# A nanobody against a DsrE/DsrF/TusD sulfur relay protein

This site posed the problem of covering aromatic rings set among charges. On the target, a DsrE/DsrF/TusD sulfur relay family protein from Undibacterium umbellatum, a helical stretch mixed tryptophans with acidic residues, close to an arginine on a strand. A binder had to shield the rings from water while leaving the charged groups either solvated or paired.

Target sequence: MNALFILNAAPYGSELTYNGLRLAAALAKRQHNHVRVYLMGDAVNTANAHQKQLANHANLLPLLQELMGDVSGQVAACGSCMDVRGLQAEDMLGGIHRGTLEELADWSEWADKFMVF

Starting nanobody (VHH): EVQLQESGGGLVQAGGSLRLSCAASGRTSSILAMGWFRQAPGKEREFVAEIFLSSGITYYADSVKGRFTISRDNAKNTVYLQMNSLKPEDTAVYYCAAIDKYRGGYAYWGQGTQVTVSS

A model of the two together, with the target as the first chain:
């Protein structure tokens, strides 16, 4: 099964992106599943490598790292969404690339399951 | 119905290069992406590379990134795998596969072509 997760919600103040990532990680562990995650809007902040973990808060970076596995390019962050937020490629967790709308269209056609959070 | 035919496999010395080809025929308009997988004796089939035919965007396994390049010629319904800096660990049967827009996952597979890298 090919699953696409489009995440829009900010990583803090909402559980939407957290719950999206948890489901994505759980699906990715099953044989014959292929999972791609596309970060849009405020969700691009999830991939900021400079985040500091707060006590008693979920840390979303390990979930992203788990999803990247041994194949590059499975997690993308919307490039224009990064630009308007002042995020540069070097600010992002390694293995996450600047995505385009054309790539999101490819992933949308590729997906058997399409989920937006 | 889609048929995939690999070619270009063979024996090569470590450090050498090979170029694999995969020609698609039949109902090729439904193909979204094509890719390469490999299977060494006694191992599970593993992903190598993928290209989306419309955009030309590519993806690679970490073990081959920087050494292998996937490309396409849409006019010929063909994808290529350029394999450089080959290592004995790259020895495997290489399979071409295609993602269909109407079916889940890689729906079509070729017969495979043997690549052998000697030390």
């Amino acid at each position: 099964m090919n699953a696409l997760f489009i995440l829009n919600a900010a990583p803090y103040g909402s559980e939407l992106t957290y719950n999206g990532l948890r489901l994505a990680a759980a699906l990715a562990k099953r044989q014959h599943n292929h999972v791609r995650v596309y970060l849009m809007g405020d969700a691009v902040n999830t991939a900021n490598a400079h985040q500091k973990q707060l006590a008693n808060h979920a840390n979303l970076l390990p979930l992203l790292q788990e999803l990247m596995g041994d194949v590059s390019g499975q997690v993308a962050a919307c490039g224009s969404c990064m630009d308007v937020r002042g995020l540069q490629a070097e600010d992002m967790l390694g293995g996450i690339h600047r995505g385009t709308l054309e790539e999101l269209a490819d992933w949308s056609e590729w997906a058997d399951k399409f989920m937006v959070f | 119905e889609v048929q995939l035919q690999e070619s270009g496999g063979g024996l090569v010395q470590a450090g050498g290069s090979l170029r694999l080809s995969c020609a698609a025929s039949g109902r090729t308009s439904s193909i979204l992406a094509m890719g390469w997988f490999r299977q060494a004796p006694g191992k599970e089939r593993e992903f190598v590379a993928e290209i989306f035919l419309s955009s030309g965007i590519t993806y690679y396994a970490d073990s081959v990134k920087g050494r292998f390049t996937i490309s396409r010629d849409n006019a010929k319904n063909t994808v290529y795998l350029q394999m450089n800096s080959l290592k004995p660990e790259d020895t495997a049967v290489y399979y071409c596969a295609a993602i269909d827009k109407y079916r889940g996952g890689y729906a079509y597979w070729g017969q495979g072509t043997q690549v052998t890298v000697s030390s």

Nothing was measured at the bench: all structures and binding outcomes were predicted by computation. Residues were numbered sequentially along each chain, without an antibody numbering scheme. Each design added a nanobody mutation to the best sequence so far, the incumbent, and was compared with it.

## The CDR loops around the target's tryptophans

With G104L, in CDR3, recognition of the target was predicted to deteriorate. The glycine had only grazed the target's loop residue D112, whereas leucine rested against it. A hydrocarbon side chain offers a carboxylate no polar partner, and losing glycine's flexibility may also have strained CDR3.

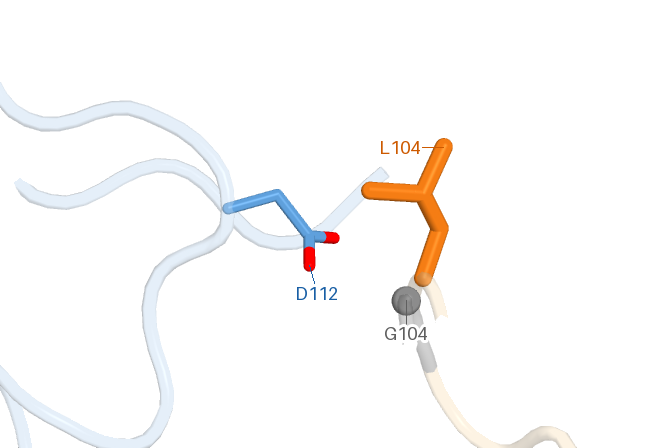
G104L near the target's D112, with the old side chain gray, the new one orange and target residues blue. In every panel, a dashed line is a polar contact in that particular model; the text goes by what most predictions agree on, which may be fewer bonds.

In silico, the F52Y variant's affinity declined sharply relative to the incumbent. F52, in CDR2, had nestled among the target's R36, D106, W107 and W110, and the tyrosine variant could not be placed reliably on the target. The added hydroxyl may have lacked room or a hydrogen-bonding partner there.

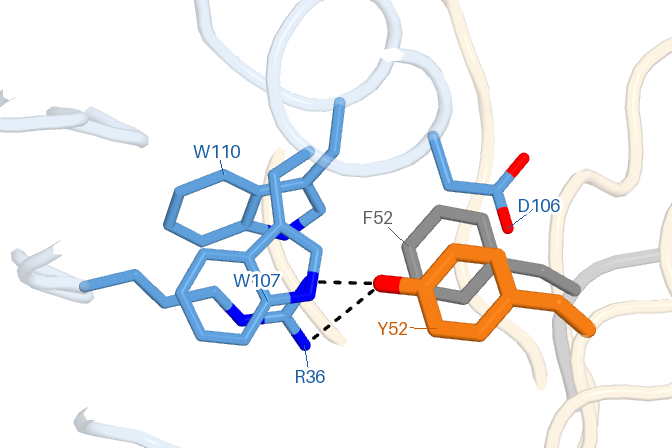
F52Y with the target's R36, D106, W107 and W110.

The predicted affinity conferred by L32V, in CDR1, exceeded that of the incumbent. Valine lay against the target's E109, as leucine had, while the backbone of the nanobody's G105 gained a hydrogen bond to the target's D112. The shorter side chain may have let neighboring CDR3 settle closer. This design became the incumbent.

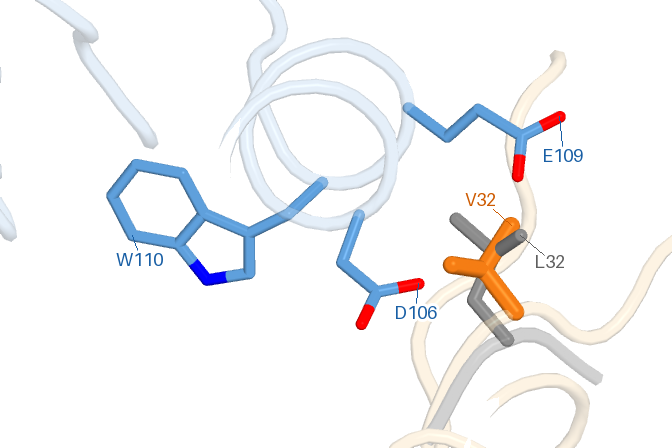
L32V with the target's D106, E109 and W110.

Against the target, the F52L variant performed far worse than the incumbent in the model. No dependable binding geometry emerged. Leucine kept the hydrophobic character but lacked the flat ring that had met the target's R36, D106, W107 and W110, suggesting that shape mattered here as well as hydrophobicity.

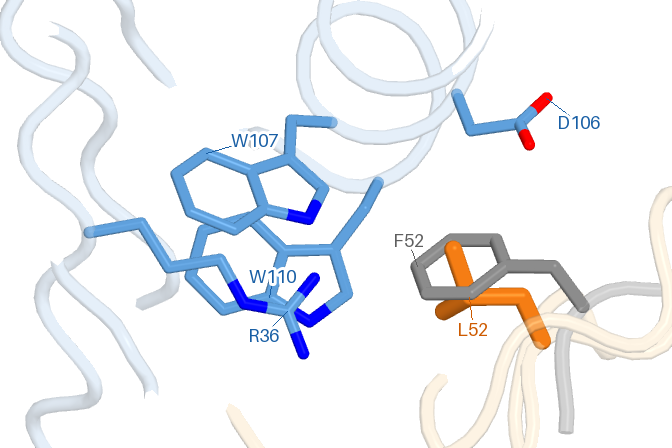
F52L with the target's R36, D106, W107 and W110.

## The acidic helix and its margins

With Y59K, in CDR2, affinity for the target was expected to decrease steeply. The tyrosine had leaned on the target's G73 and W107 and made hydrogen bonds to E103 and W107. Lysine could in principle have paired with that glutamate, but the variant's placement was uncertain. A flexible amine was apparently no substitute for a hydroxyl held on a rigid ring.

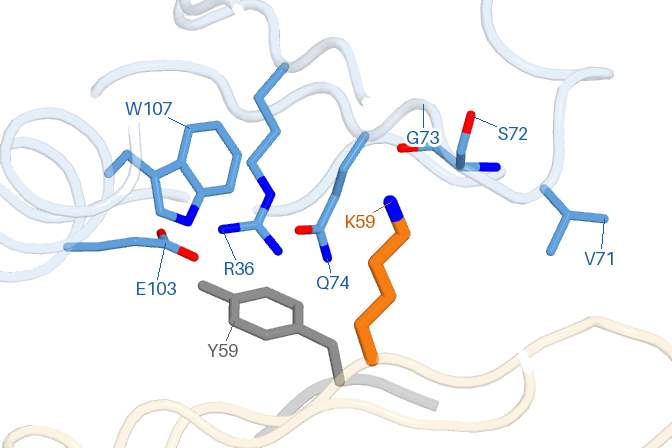
Y59K with the target's R36, G73, E103, W107 and nearby residues.

The S55R variant's computed affinity for the target decreased greatly. This CDR2 serine had sat against the target's E102 and formed a hydrogen bond with D106. Although both are acidic, arginine yielded no trustworthy complex, probably because a long side chain could not fit where a short hydroxyl had reached the helix.

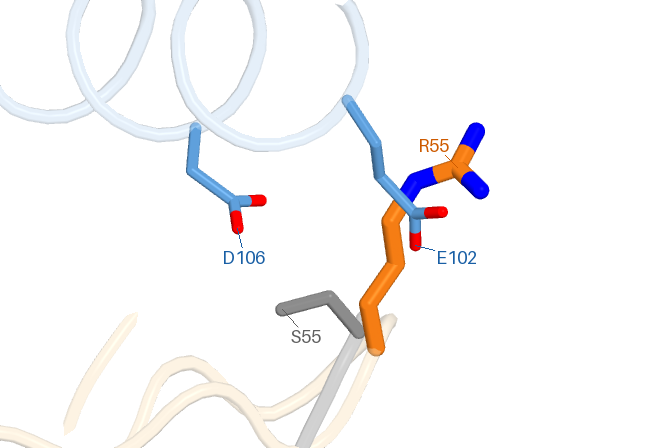
S55R, laid onto the earlier design's pose, with the target's E102 and D106.

When G105Q was made in CDR3, predicted recognition of the target deteriorated. The backbone hydrogen bond to the target's D112 disappeared, and glutamine merely brushed M1, N2 and D112. Its longer side chain seemed to have traded a well-directed bond for glancing contacts.

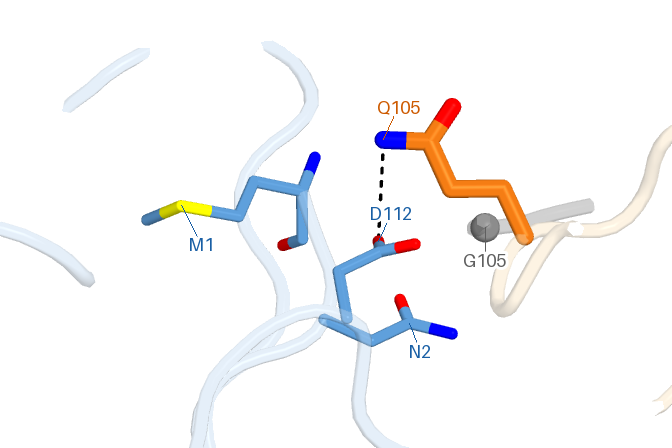
G105Q with the target's M1, N2 and D112.

In silico, the I57R variant's affinity fell far below the incumbent's. The CDR2 isoleucine had rested on the target's E103, and with arginine the model could not settle on a bound arrangement. Glutamate has methylene groups as well as a charge, and a compact hydrophobic neighbor may have suited it better than a long cation.

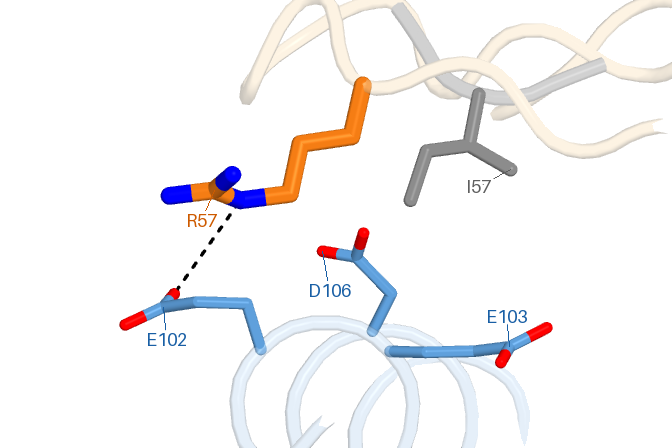
I57R with the target's E102, E103 and D106.

The modelled affinity conferred by S54R, also in CDR2, exceeded that of the incumbent. The serine had made no persistent contact, and arginine just reached the target's E102. Elsewhere, the nanobody's K101 came to lie against the target's E109. So light a touch did not fully explain the gain, though positive charge at an uncrowded edge plausibly complemented the acidic helix. The new incumbent carried L32V/S54R.

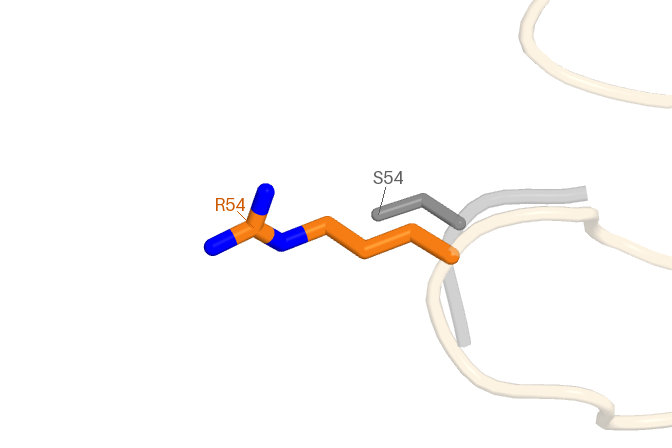
S54R, with no target residue close enough to be drawn.

## Around the target's R36 and D112

Against the target, the E50S variant was predicted to perform far worse than the incumbent. E50, in CDR2, had formed a salt bridge with the target's R36. Serine, short and neutral, could not replace it, and the bound position became unreliable. This suggested that covering the area around the arginine required a countercharge.

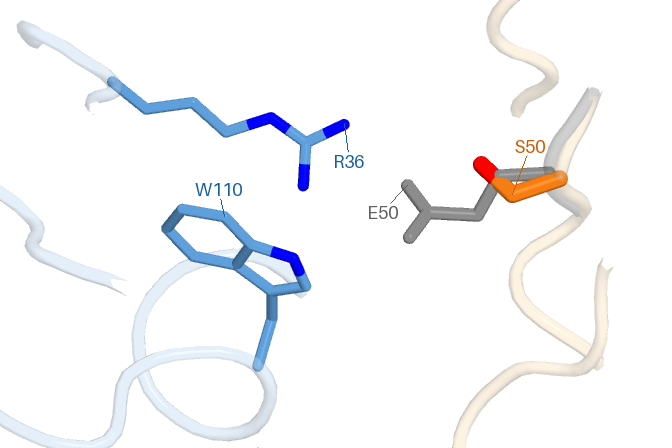
E50S, laid onto the earlier design's pose, with the target's R36 and W110.

With Y59H, affinity for the target was expected to drop heavily. No convincing complex was found. Histidine is aromatic and can form hydrogen bonds, but its shorter reach probably could not reproduce tyrosine's bonds to the target's E103 and W107.

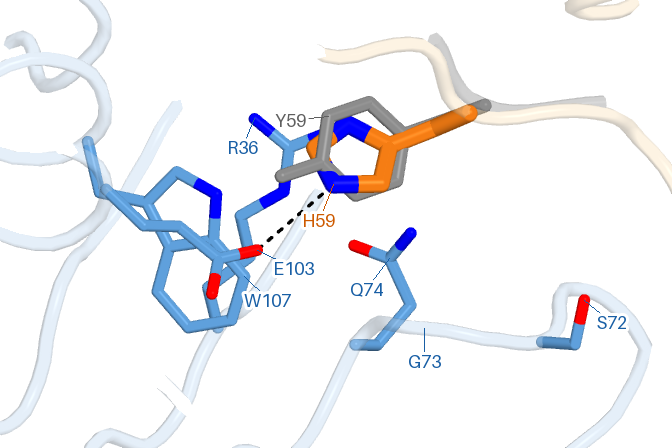
Y59H with the target's R36, G73, E103, W107 and nearby residues.

The F52W variant's predicted affinity for the target decreased greatly. Tryptophan met the target's D106, W107 and W110, as phenylalanine did in the incumbent, but the nanobody shifted. Its R54 gained a salt bridge to the target's E109, and its Y59 moved against H97 and E103 while ceasing to lie on W107. The nanobody's V32 also left the target's E109, and its framework D62 lost a backbone hydrogen bond with the target's D70. The larger ring apparently fitted only by displacing the surrounding interface.

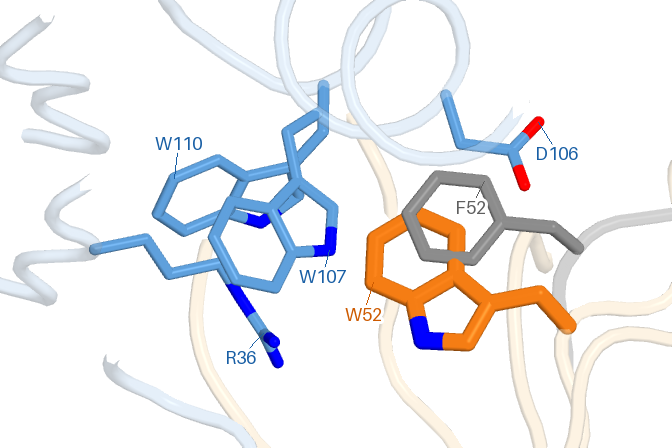
F52W with the target's R36, D106, W107 and W110.

When G105S was made, predicted recognition of the target continued essentially unaltered. Serine kept the backbone hydrogen bond to the target's D112 and added another through its side chain. A small residue thus seemed to fit, although the extra bond may only have replaced one with water. The incumbent kept its glycine.

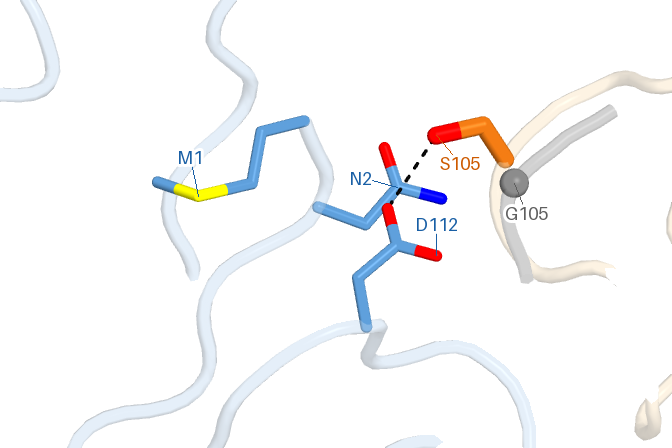
G105S with the target's M1, N2 and D112.

In silico, the affinity of F52Y, now made on the L32V/S54R background, again declined sharply relative to the incumbent. Phenylalanine's contacts with the target's D106, W107 and W110 gave way to an uncertain placement. Together with leucine and tryptophan, this pointed to a space closely matched to a plain phenyl ring.

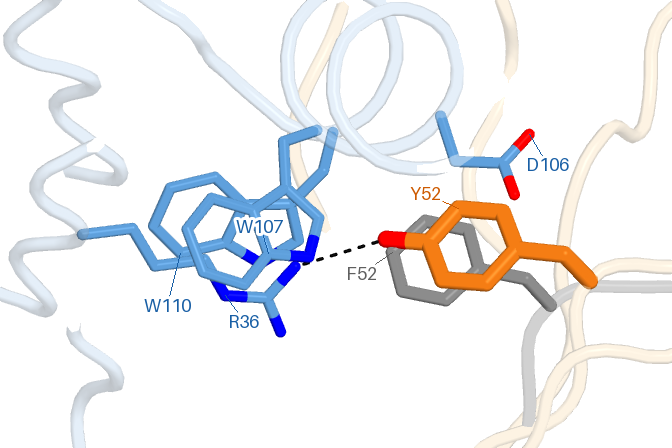
F52Y with the target's R36, D106, W107 and W110.

The computed affinity conferred by Y59R trailed that of the incumbent by a wide margin. Arginine has a flat, hydrogen-bonding tip, yet the variant found no credible binding mode. Like lysine, it apparently could not reproduce the way tyrosine both lay against the target's G73 and W107 and bonded to E103 and W107.

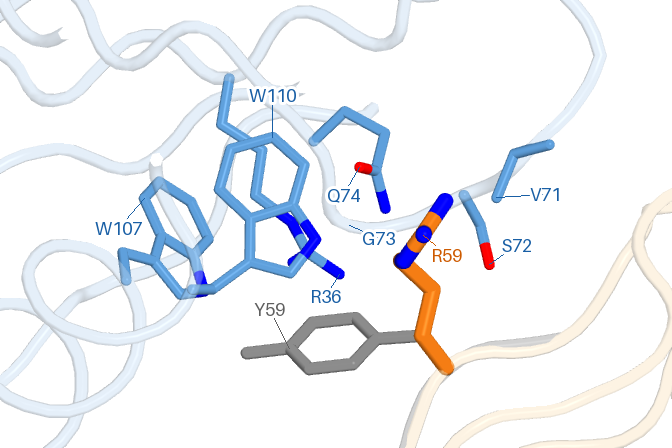
Y59R, laid onto the earlier design's pose, with the target's R36, G73, W107 and nearby residues.

Against the target, the G105R variant performed worse than the incumbent in the model. A salt bridge to the target's D112 replaced the backbone hydrogen bond. The nanobody's F52 regained contact with the target's R36, but its K101 lost contact with E109. As with glutamine, a long side chain seemed to disturb the fit of CDR3, and the new ion pair did not compensate.

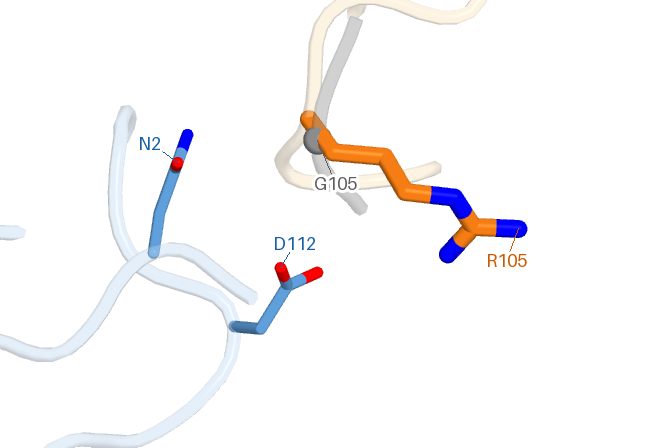
G105R with the target's N2 and D112.

## Over the target's W110 and W107

With I99V, in CDR3, affinity for the target was expected to increase. Valine stayed against the target's W110, while the nanobody's framework F37 and CDR3 Y106 both gained contact with the target's H34, and its F52 again met R36. Removing one methyl group may have allowed the surfaces to close more snugly. The incumbent became L32V/S54R/I99V.

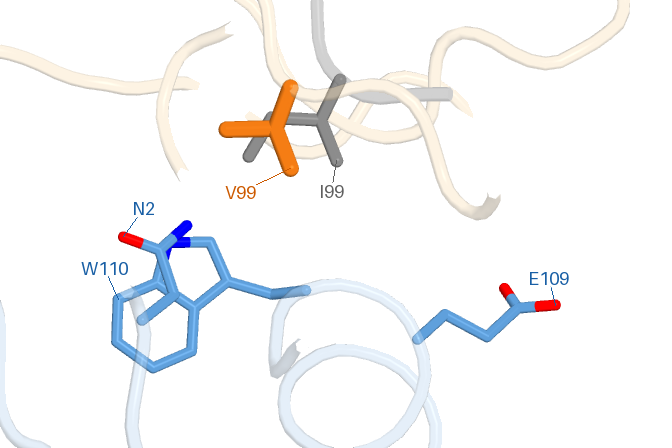
I99V with the target's N2, E109 and W110.

The Y59G variant's modelled affinity for the target decreased greatly. In this incumbent, tyrosine lay against the target's W107 and formed hydrogen bonds with E103 and W107. Glycine maintained no contact at all, consistent with the side chain having served as an anchor.

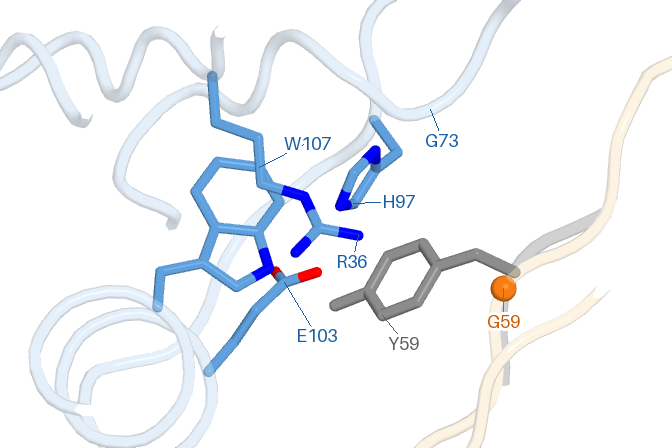
Y59G with the target's R36, G73, H97, E103 and W107.

When Y59E was made, predicted recognition of the target deteriorated severely. Glutamate rested against the target's G73 but kept none of tyrosine's interactions with E103 or W107, and the nanobody's F52 lost contact with the target's R36. Repulsion from the target's E103 may have contributed, but since positive and neutral replacements also fared badly, the missing phenol ring was the likelier common cause.

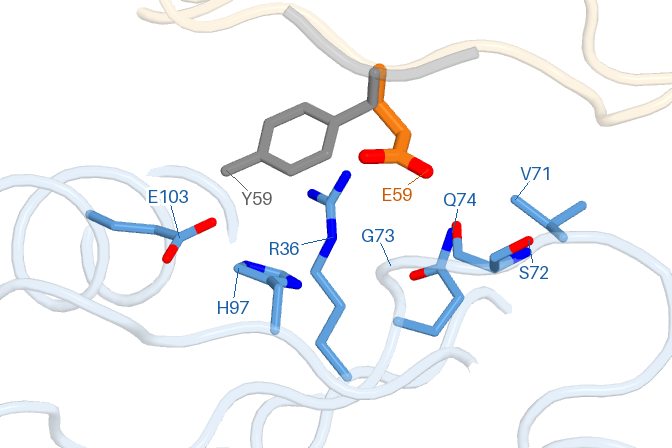
Y59E with the target's R36, G73, H97, E103 and nearby residues.

## The interface as a whole

The best design overall was L32V/S54R/I99V. It was predicted to bind far better than the starting nanobody, and its interface was modelled with confidence.

Final nanobody: EVQLQESGGGLVQAGGSLRLSCAASGRTSSIVAMGWFRQAPGKEREFVAEIFLRSGITYYADSVKGRFTISRDNAKNTVYLQMNSLKPEDTAVYYCAAVDKYRGGYAYWGQGTQVTVSS

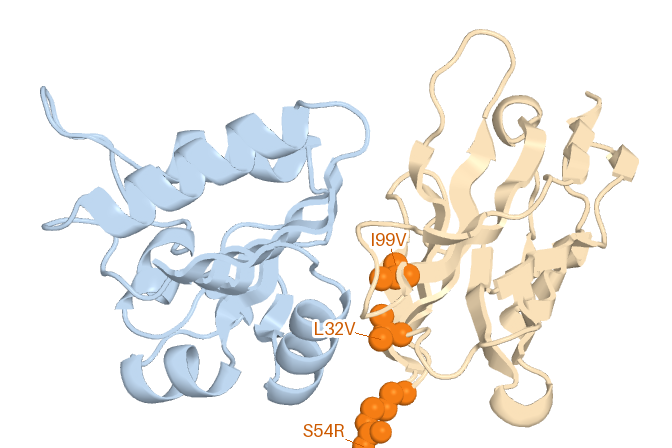
The whole final complex, with the target pale blue, the nanobody pale orange and the side chains that differ from the start as orange spheres.

The predictions favored a precisely fitted CDR2 core. Nanobody position 52 called for phenylalanine among the target's R36, D106, W107 and W110, and position 59 for tyrosine, lying against the target's W107 and hydrogen bonded to it and E103. The nanobody's E50 supplied the countercharge to the target's R36. Its small, polar S55 suited the target's D106 and its hydrophobic I57 suited E103, although only one alternative was tried at each of positions 50, 55 and 57.

Around that core, the predictions favored modest side chains: valine at nanobody positions 32 and 99, against the target's E109 and W110, glycine over leucine at 104, and glycine or serine at 105, preserving the backbone bond to the target's D112. In the final model, the nanobody's K101 also formed a salt bridge with the target's E109, its Y106 met H34 and bonded to W110, its F37 met H34, and its D62 bonded to S72, though none of these positions was itself mutated.

Added positive charge was favored only at nanobody position 54, on the edge of the site. The changes to avoid were resizing or hydroxylating the ring at 52, replacing Y59, removing the charge of E50, and putting long cations at 55, 57 or 105 simply because an acidic target residue lay nearby.